# Fitting a minibinder to a helical face of acyl-CoA dehydrogenase

The starting design is a 65-residue minibinder that lays its first and third helices against a helical surface of an acyl-CoA dehydrogenase from the Terrabacteria group. All the structures and effects described here come from computation, not from experimental measurement.

Target sequence: MQFTVGYPLERKNVDFSRDVKNAIALSLSPQVNKIDREGYYPREFLHQLGEIGGFEQSVTAAFGGNGKGFKSALQVIEAVSQTCLCTGFMTWCHIACVWYIQKSKNNYLRQKILPQIATGQVLAGTGLSNPMKHFADIEKIALTAKPCEGGYIIDGLLPWVSNLGQGHYFAIVAKIVDTNDYLMAIVSDDFPGLNLKSTAHFIALEGSQTFSCQFREVFVPDQYILASPCADYIQEIKAGFVLAQVGMGLGVTQASVNAMKKSNVRYGHVNGFLDDTVEFIEEDLELLRLKSYALANKLNYQKTPDDIDFFKKVVKCRIQASELALRSSQSAILYAGARGYLQGSDLDRRLRESYFVAIVTPALKHLKKILHDFTP

Starting binder: MSKVYRVLMKLAEEVDEDDDDVEFYRDEIEKLADKFAEENGDSDDEDGLEALKEAQKIMDKIYGK

Predicted starting complex, target first:
């Protein structure tokens, strides 16, 4: 039996960081090769992470959270990603769902659904790759919504949605037929008319539970609508959505830095002849942390900055995270030499993982377009 | 020069590049870097961690505008 004393918030902060590290070390690290090579889905770890507060760090006390802030949520993604990017990506999917439900004006979702997701009782993916590209003028929305009594009928195909399973929630955006408006809604992956198919095998992240989602006359009740019309709501959530992804890059880069330092114990006298050394990478990693954590400290479901300059800084950090992940995994392989080139090595996995940091939507090329579109 | 010093100086450069009105905060970061270098030389031990914590506070103020 455990007793809580004195300063619950400060004590939770100390206990929380240790609890996350322990859960990763005991429950995730032993499974990493199975996740990567066999597509094993770490369901028990994800539930455990939710039980210890890993998905509620950005949730305010008004909605049942501990109020530690968005920086703590980003750090959870970073910590998980340092061990396994597949699992770190799924952690980001889940935390993103918590983030945008919390920012919705829909009290049913915030009062009834958010607590289940924030505690990890129900797991959540994200279906926002296509919508995010649509609102960045890159591709057309894939889903349509036809109004009907009590809700909407959804049709279309989302080719890749991750962290799905049996009864997982995820968000969709659909064009409302015969209008220029869009809605955003929460759906369950087991709604009648929704069929999940496993149609792709990836060079990494095989354990991510990524499915093609065919919507055939799927009914979505009004109480599940996050926003309609949703264009302004998308603008409100996008900074947090993108900034949380920086945690994935921080984690992968830290893992590469650790591997490079390990190599230096024996081969530092040779590794120093490489152009992109661990010292340069670690400097840029610390710089990225300082910037991204400062941006994260500004995020609140009620007080998110929505000015153009704030989002530009978020996009710049996301670009830097992508480029640093690629630089660091490449340099770590060069430091390790032949041992890093063995199939199944940790560095083999980290190299393959690092590309996902650069291609998850918004991808590096999307981010550079977005930044260019804001530059006079 | 130490890692902490180099991180702080890079931060100061990027702050100026990102926001024209934050010259005061850039100067604060540079002063922090110079003070750290004078007191610690090439060491990044406990004083380095404190310097990075102080830089974080300055960045929180910059992005709080």
């Amino acid at each position: 039996m455990q007793f809580t004393v004195g300063y619950p918030l400060e004590r939770k902060n100390v206990d929380f960081s240790r609890d996350v590290k322990n859960a990763i070390a005991l429950s995730l690290s032993p499974q990493v090769n199975k996740i990567d090579r066999e597509g094993y889905y770490p369901r028990e770890f994800l539930h455990q992470l939710g039980e210890i507060g890993g998905f509620e760090q950005s949730v305010t006390a008004a909605f049942g959270g501990n109020g530690k802030g968005f920086k703590s949520a980003l750090q959870v993604i970073e910590a998980v990603s340092q061990t396994c990017l597949c699992t770190g990506f799924m952690t980001w999917c889940h935390i993103a769902c918590v983030w945008y439900i919390q920012k919705s004006k829909n009290n049913y979702l915030r009062q009834k659904i958010l607590p289940q997701i924030a505690t990890g009782q129900v797991l959540a993916g994200t279906g926002l790759s296509n919508p995010m590209k649509h609102f960045a003028d890159i591709e057309k929305i894939a889903l349509t919504a036809k109004p009907c009594e009590g809700g909407y009928i959804i049709d279309g195909l989302l080719p890749w949605v991750s962290n799905l399973g049996q009864g997982h929630y995820f968000a969709i955006v659909a064009k409302i037929v015969d209008t220029n408006d869009y809605l955003m809604a929460i759906v369950s992956d087991d709604f009648p008319g929704l069929n999940l198919k496993s149609t792709a095998h990836f060079i990494a992240l095989e354990g991510s539970q990524t499915f093609s989602c065919q919507f055939r006359e799927v009914f979505v009740p009004d109480q599940y609508i996050l926003a309609s019309p949703c264009a302004d709501y998308i603008q409100e959530i996008k900074a947090g959505f993108v900034l949380a992804q920086v945690g994935m890059g921080l984690g992968v880069t830290q893992a590469s830095v650790n591997a490079m330092k390990k190599s230096n114990v024996r081969y530092g006298h040779v590794n120093g002849f490489l152009d992109d050394t661990v010292e340069f990478i670690e400097e840029d990693l610390e710089l990225l942390r300082l910037k991204s954590y400062a941006l994260a400290n500004k995020l609140n479901y009620q007080k998110t900055p929505d000015d153009i300059d704030f989002f530009k800084k978020v996009v710049k950090c996301r670009i830097q995270a992508s480029e640093l992940a690629l630089r660091s995994s490449q340099s770590a392989i060069l430091y390790a030499g032949a041992r890093g080139y063995l199939q199944g090595s940790d560095l083999d996995r980290r190299l393959r993982e690092s590309y996902f940091v650069a291609i998850v939507t918004p991808a590096l090329k999307h981010l550079k377009k977005i930044l260019h579109d804001f530059t006079p | 020069m130490s890692k902490v010093y180099r991180v702080l100086m890079k931060l100061a450069e990027e702050v100026d590049e990102d926001d024209d009105d934050v010259e005061f905060y850039r100067d604060e970061i540079e002063k922090l870097a110079d003070k750290f270098a004078e007191e610690n030389g090439d060491s990044d031990d406990e004083d380095g961690l404190e310097a990075l914590k102080e830089a974080q506070k300055i960045m929180d103020k910059i992005y709080g505008k």

On binder helix 1, Lys3, Arg6 and Lys10 form salt bridges with an acidic patch on the target, Glu282 to Asp284. The binder's Val7 and Leu11 provide packing, while its Glu14 and Asp18 pair with target Lys291 and Lys316. On helix 3, the binder's Gln56, Asp60 and Tyr63 follow the target from Leu290 to Asn297.

## K3R and D19T

Binder Lys3 rests against target Glu282 in a salt bridge, and Asp19, in a binder loop, only grazes target Lys313. What happens if they become arginine and threonine?

Predicted binding is about the same, so the starting design stays. Arg3 keeps the salt bridge and also lies against target Glu283, Thr19 has no lasting contact, and binder Glu14 comes off target Leu287. Exchanging one positive side chain for another probably preserves the main interaction.

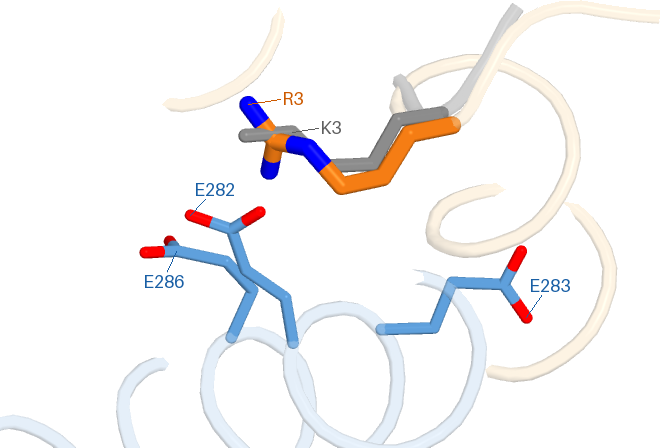
The K3R mutation beside target Glu282, Glu283 and Glu286, with the old side chain gray, the new one orange and target residues blue. Each close-up shows one of several predicted models, with close polar atoms joined by dashes; only those that persist from model to model count as bonds in the text.

## R6K, V7A and K10R

Binder Arg6 pairs with target Glu283, Val7 sits against target Glu283 and Glu286, and Lys10 bridges to target Glu283 and Asp284. What comes of swapping the two basic residues and shortening the valine to alanine?

This mutant is predicted to bind more weakly than the start. It cannot be placed reliably on the target, so its contacts are unknown. Alanine may leave a gap, or the altered reach of the charges may strain the salt bridges.

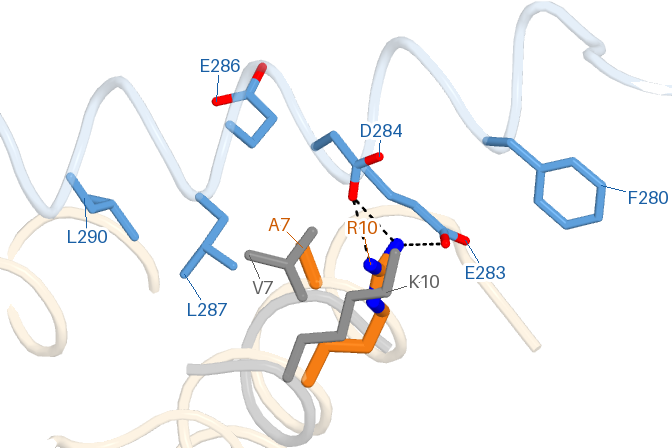
The K10R and V7A mutations near target Glu283, Asp284, Glu286 and Leu287.

## V7I and Y63F

Binder Val7 touches target Glu283 and Glu286, while binder Tyr63 nestles among target Lys291, Ala294, Leu295 and Lys313. Does it matter if the first gains a carbon and the second loses its hydroxyl?

It does: the prediction is weaker binding than the start, with no dependable binding position. Isoleucine might crowd its site, or the hydroxyl might suit the lysine-rich surroundings, but this pair cannot separate the two effects.

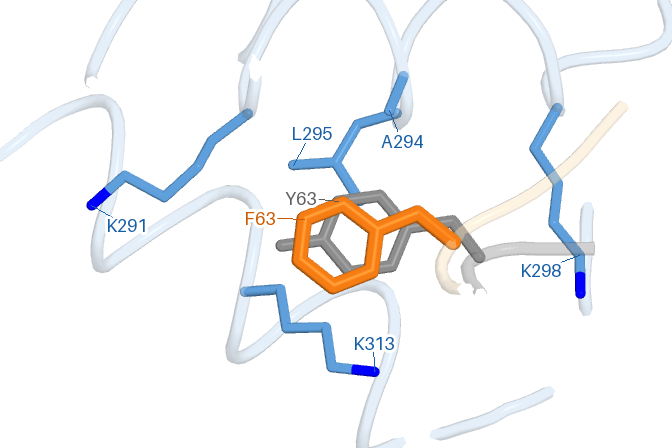
The Y63F mutation among target Lys291, Ala294, Leu295, Lys298 and Lys313.

## K10A and L11K

Binder Lys10 pairs with target Glu283 and Asp284, and its neighbour Leu11 covers target Leu287. What if alanine and lysine replace them, moving the positive charge along by one position?

The mutant is expected to bind more weakly, and the starting design again stands. No arrangement on the target is clear enough to inspect. Plausibly, losing the salt bridges and putting a charge beside a hydrophobic leucine both carry a cost.

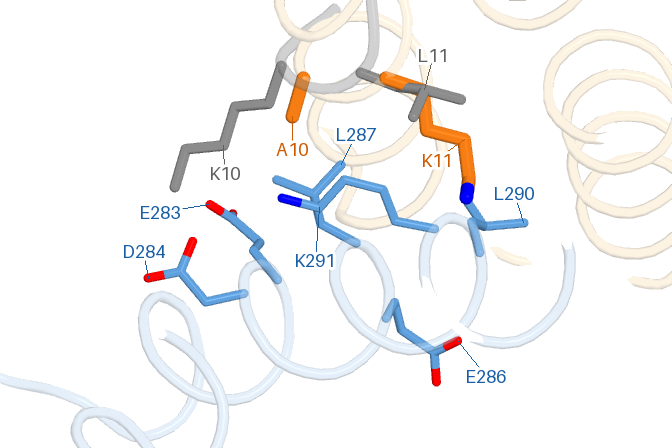
The K10A and L11K mutant laid onto the earlier design's pose, near target Glu283, Asp284 and Leu287.

## G64S

Near the end of binder helix 3, Gly64 just brushes target Lys298. How does a serine fare here?

The serine mutant is predicted to bind more tightly and becomes the best design so far. The contacts do not explain why, since Ser64 also only brushes that lysine and binder Glu14 loses its packing against target Leu287. Replacing a flexible glycine may steady the helix end.

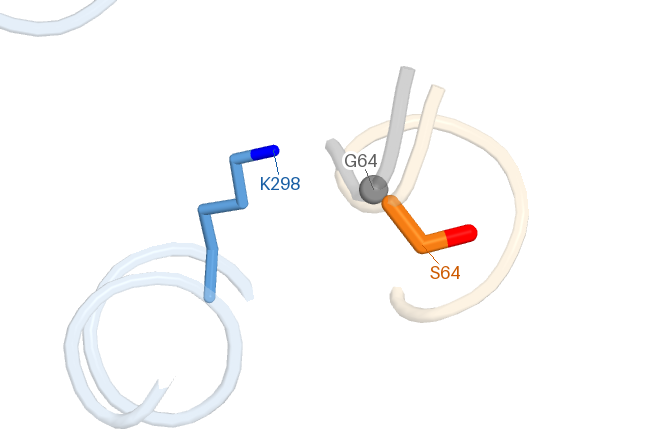
The G64S mutation next to target Lys298.

## D19E

In the design carrying Ser64, binder Asp19 has no consistent contact with the target. What does lengthening it to glutamate do?

It leaves predicted binding essentially unchanged, and the mutation is not kept. Glu19 does reach target Lys313 to form a salt bridge, and binder Glu14 again lies against target Leu287. However, binder Lys3 now sits close to target Lys261, and repulsion between them may cancel the benefit.

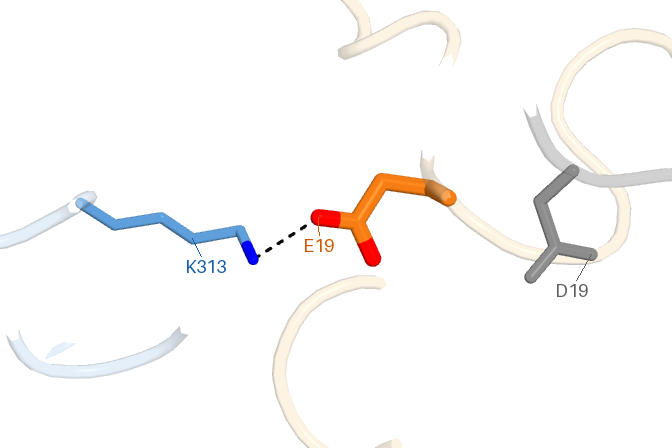
The D19E mutation and target Lys313, with the old binder laid onto the new pose.

## K3L and D19E

Binder Lys3 still leans on target Glu282 in a salt bridge, and Asp19 still lacks a target partner. What if leucine at position 3 accompanies glutamate at 19?

Tighter binding is predicted, and both mutations are carried forward. Leu3 lies against target Glu282 and Glu283, and Glu19 pairs with target Lys313. Because D19E alone makes little difference, leucine appears decisive, at least alongside Glu19. It can rest on the carbon stems of the glutamates, and it presumably avoids any repulsion from target Lys261.

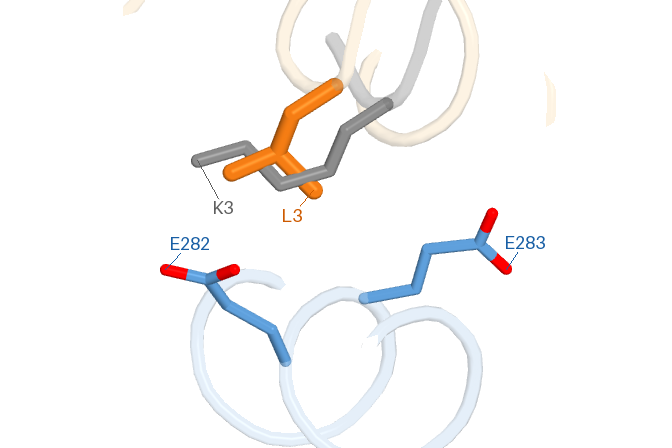
The K3L mutation beside target Glu282 and Glu283.

## V7Y, Q56M and D60R

Binder Val7 contacts target Glu283 and Glu286. On helix 3, Gln56 touches target Leu290 and Tyr293 and hydrogen-bonds to that leucine's backbone, while Asp60 hydrogen-bonds to target Asn297. How do tyrosine, methionine and arginine compare in these places?

The mutant is predicted to bind far more weakly than the best design so far, and its placement is uncertain. Tyrosine may be too bulky, methionine cannot reproduce the glutamine's hydrogen bond, and arginine would bring positive charge near target Lys298. Any of these could contribute.

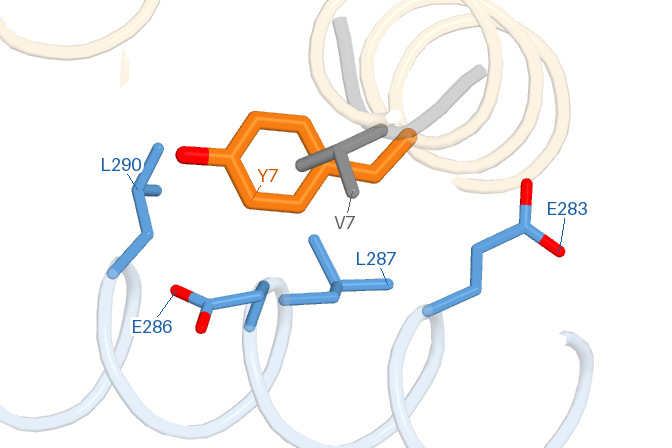
The V7Y mutation facing target Glu283, Glu286, Leu287 and Leu290.

## E14F and Y63A

Binder Glu14 touches target Leu287 and pairs with target Lys291. Binder Tyr63 lies against target Lys291, Ala294, Leu295 and Lys313, with a backbone hydrogen bond to target Lys298. What follows from adding an aromatic ring at 14 and removing the one at 63?

Predicted binding becomes much weaker, and the mutant is dropped. No trustworthy model of the complex emerges. Giving up a salt bridge and a broad packing surface together probably costs more than phenylalanine can return.

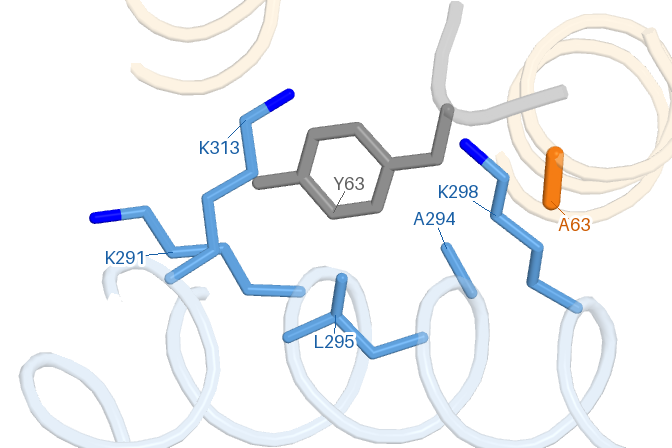
The Y63A mutation surrounded by target Lys291, Ala294, Leu295, Lys298 and Lys313.

## E46H, Q56E and M59L

The binder's loop residue Glu46 has no regular target contact. Its Gln56 hydrogen-bonds to the backbone of target Leu290, and its Met59 only skims target Leu290, Lys291 and Ala294. What do histidine, glutamate and leucine bring?

This mutant is predicted to bind more tightly, so all three are kept. Glu56 forms a salt bridge with target Lys71 and a hydrogen bond with target Asn297. Leu59 settles onto the residues that methionine skims, while His46 remains without a partner.

Nearby, binder Leu52 replaces Ala55 against target Leu290. Binder Tyr63 shifts its packing from target Lys291 to Lys298, and Ser64 takes over from it in hydrogen-bonding to Lys298. The new charge pair and closer packing are likely contributors, though neither is tested alone.

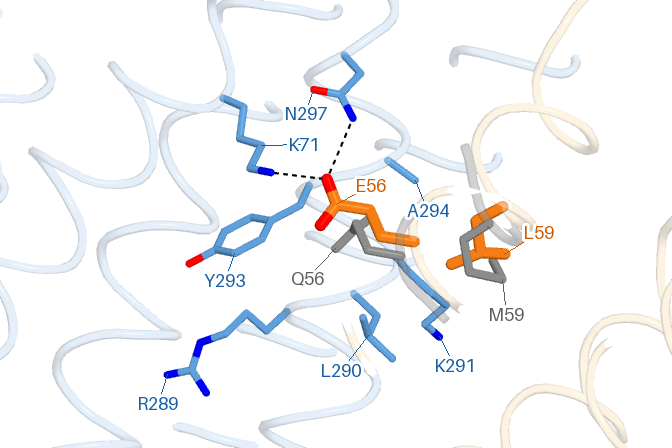
The Q56E and M59L mutations near target Lys71, Leu290, Lys291, Ala294 and Asn297.

## E56Q and Y63F

Binder Glu56 now engages target Lys71 and Asn297, and Tyr63 rests on target Ala294, Leu295, Lys298 and Lys313. What if glutamine returns at 56 while phenylalanine takes position 63?

The pair is expected to bind more weakly than the best design so far and is set aside. The binder sits differently, with neither new residue holding a target contact. Losing the salt bridge may matter, as may losing the hydroxyl: both mutants containing Y63F fare worse, but each carries another mutation.

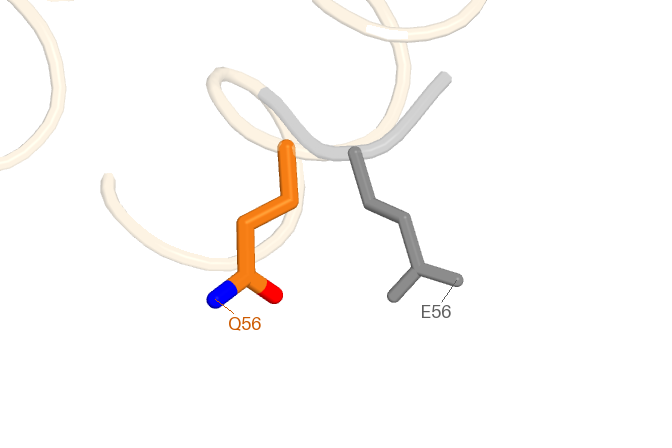
The E56Q mutation, with the old binder laid onto the new pose.

## D20P

Binder Asp20 lies in a loop and makes no sustained contact with the target. What does proline do there?

It makes predicted binding far weaker, so aspartate stays. Pro20 has no sustained contact either, yet the binder shifts on the target. Proline restricts the backbone and lacks an amide hydrogen, so it may reshape the loop that carries Glu19 and helps position helix 1.

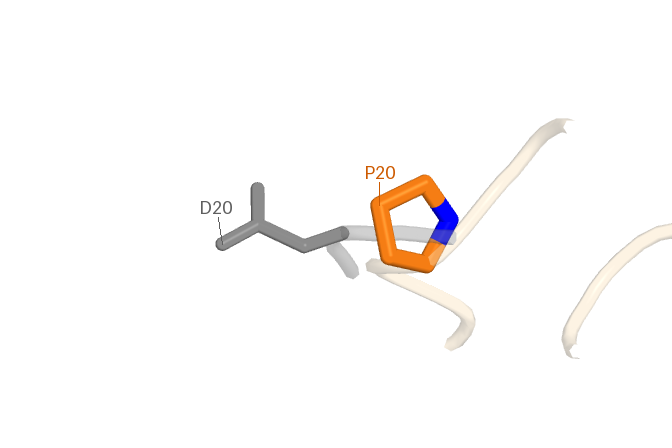
The D20P mutation, with the old binder superimposed on the new pose.

## D16A and D60E

Asp16, on binder helix 1, has no steady target partner. Binder Asp60 touches and hydrogen-bonds to target Asn297, with a backbone hydrogen bond to target Lys298. How does the design respond to alanine at 16 and glutamate at 60?

The computed result is tighter binding, and both mutations are kept. Glu60 retains the bond to target Asn297, though not the one to Lys298, and adds packing against target Ala294. Binder Glu56 gains contact with target Tyr293, while Tyr63 comes off target Lys298. The longer acid may fit better, and Ala16, which also lacks a target partner, may stabilize its helix.

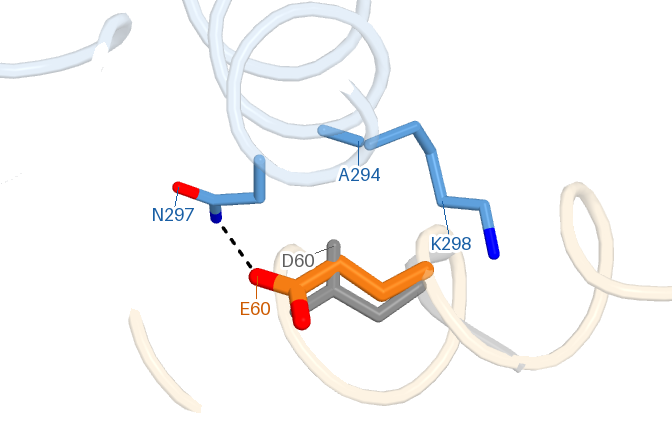
The D60E mutation beside target Ala294, Asn297 and Lys298.

## The final design and what the target favors

The best design overall carries K3L, D16A, D19E, E46H, Q56E, M59L, D60E and G64S. It is predicted to bind far more tightly than the start, with a confidently modelled interface.

Final binder: MSLVYRVLMKLAEEVAEDEDDVEFYRDEIEKLADKFAEENGDSDDHDGLEALKEAEKILEKIYSK

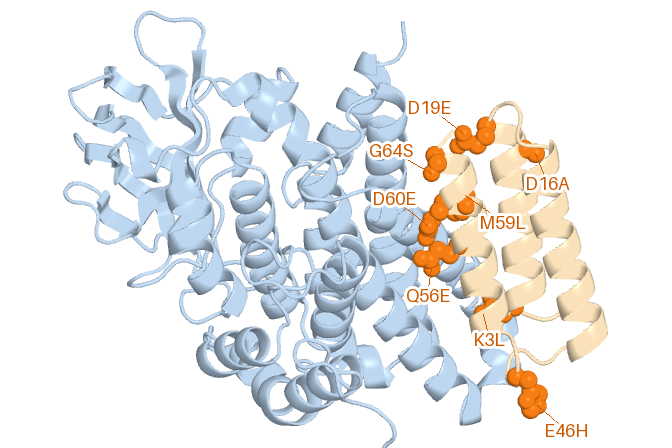
The whole final complex, with the target pale blue, the binder pale orange and side chains that differ from the start as orange spheres.

The predictions favor a binder that covers the target's Leu287, Leu290, Ala294 and Leu295 and matches the charges around them. On binder helix 1, that means positive Arg6 and Lys10 facing the acidic patch, leucines at 3 and 11, and a compact valine at 7. Binder glutamates at 14, 19 and 56 meet target Lys291, Lys313 and Lys71, respectively. On helix 3, Leu52, Leu59 and Tyr63 supply packing, while Glu60 and Ser64 hydrogen-bond to target Asn297 and Lys298.

The predictions argue directly against proline at binder position 20. They also suggest caution about resizing the binder's Val7, putting a charge at 11 or a positive one at 60, disturbing the salt bridges at 6, 10, 14 and 56, or trimming Tyr63, although these warnings all rest on mutations made in combination.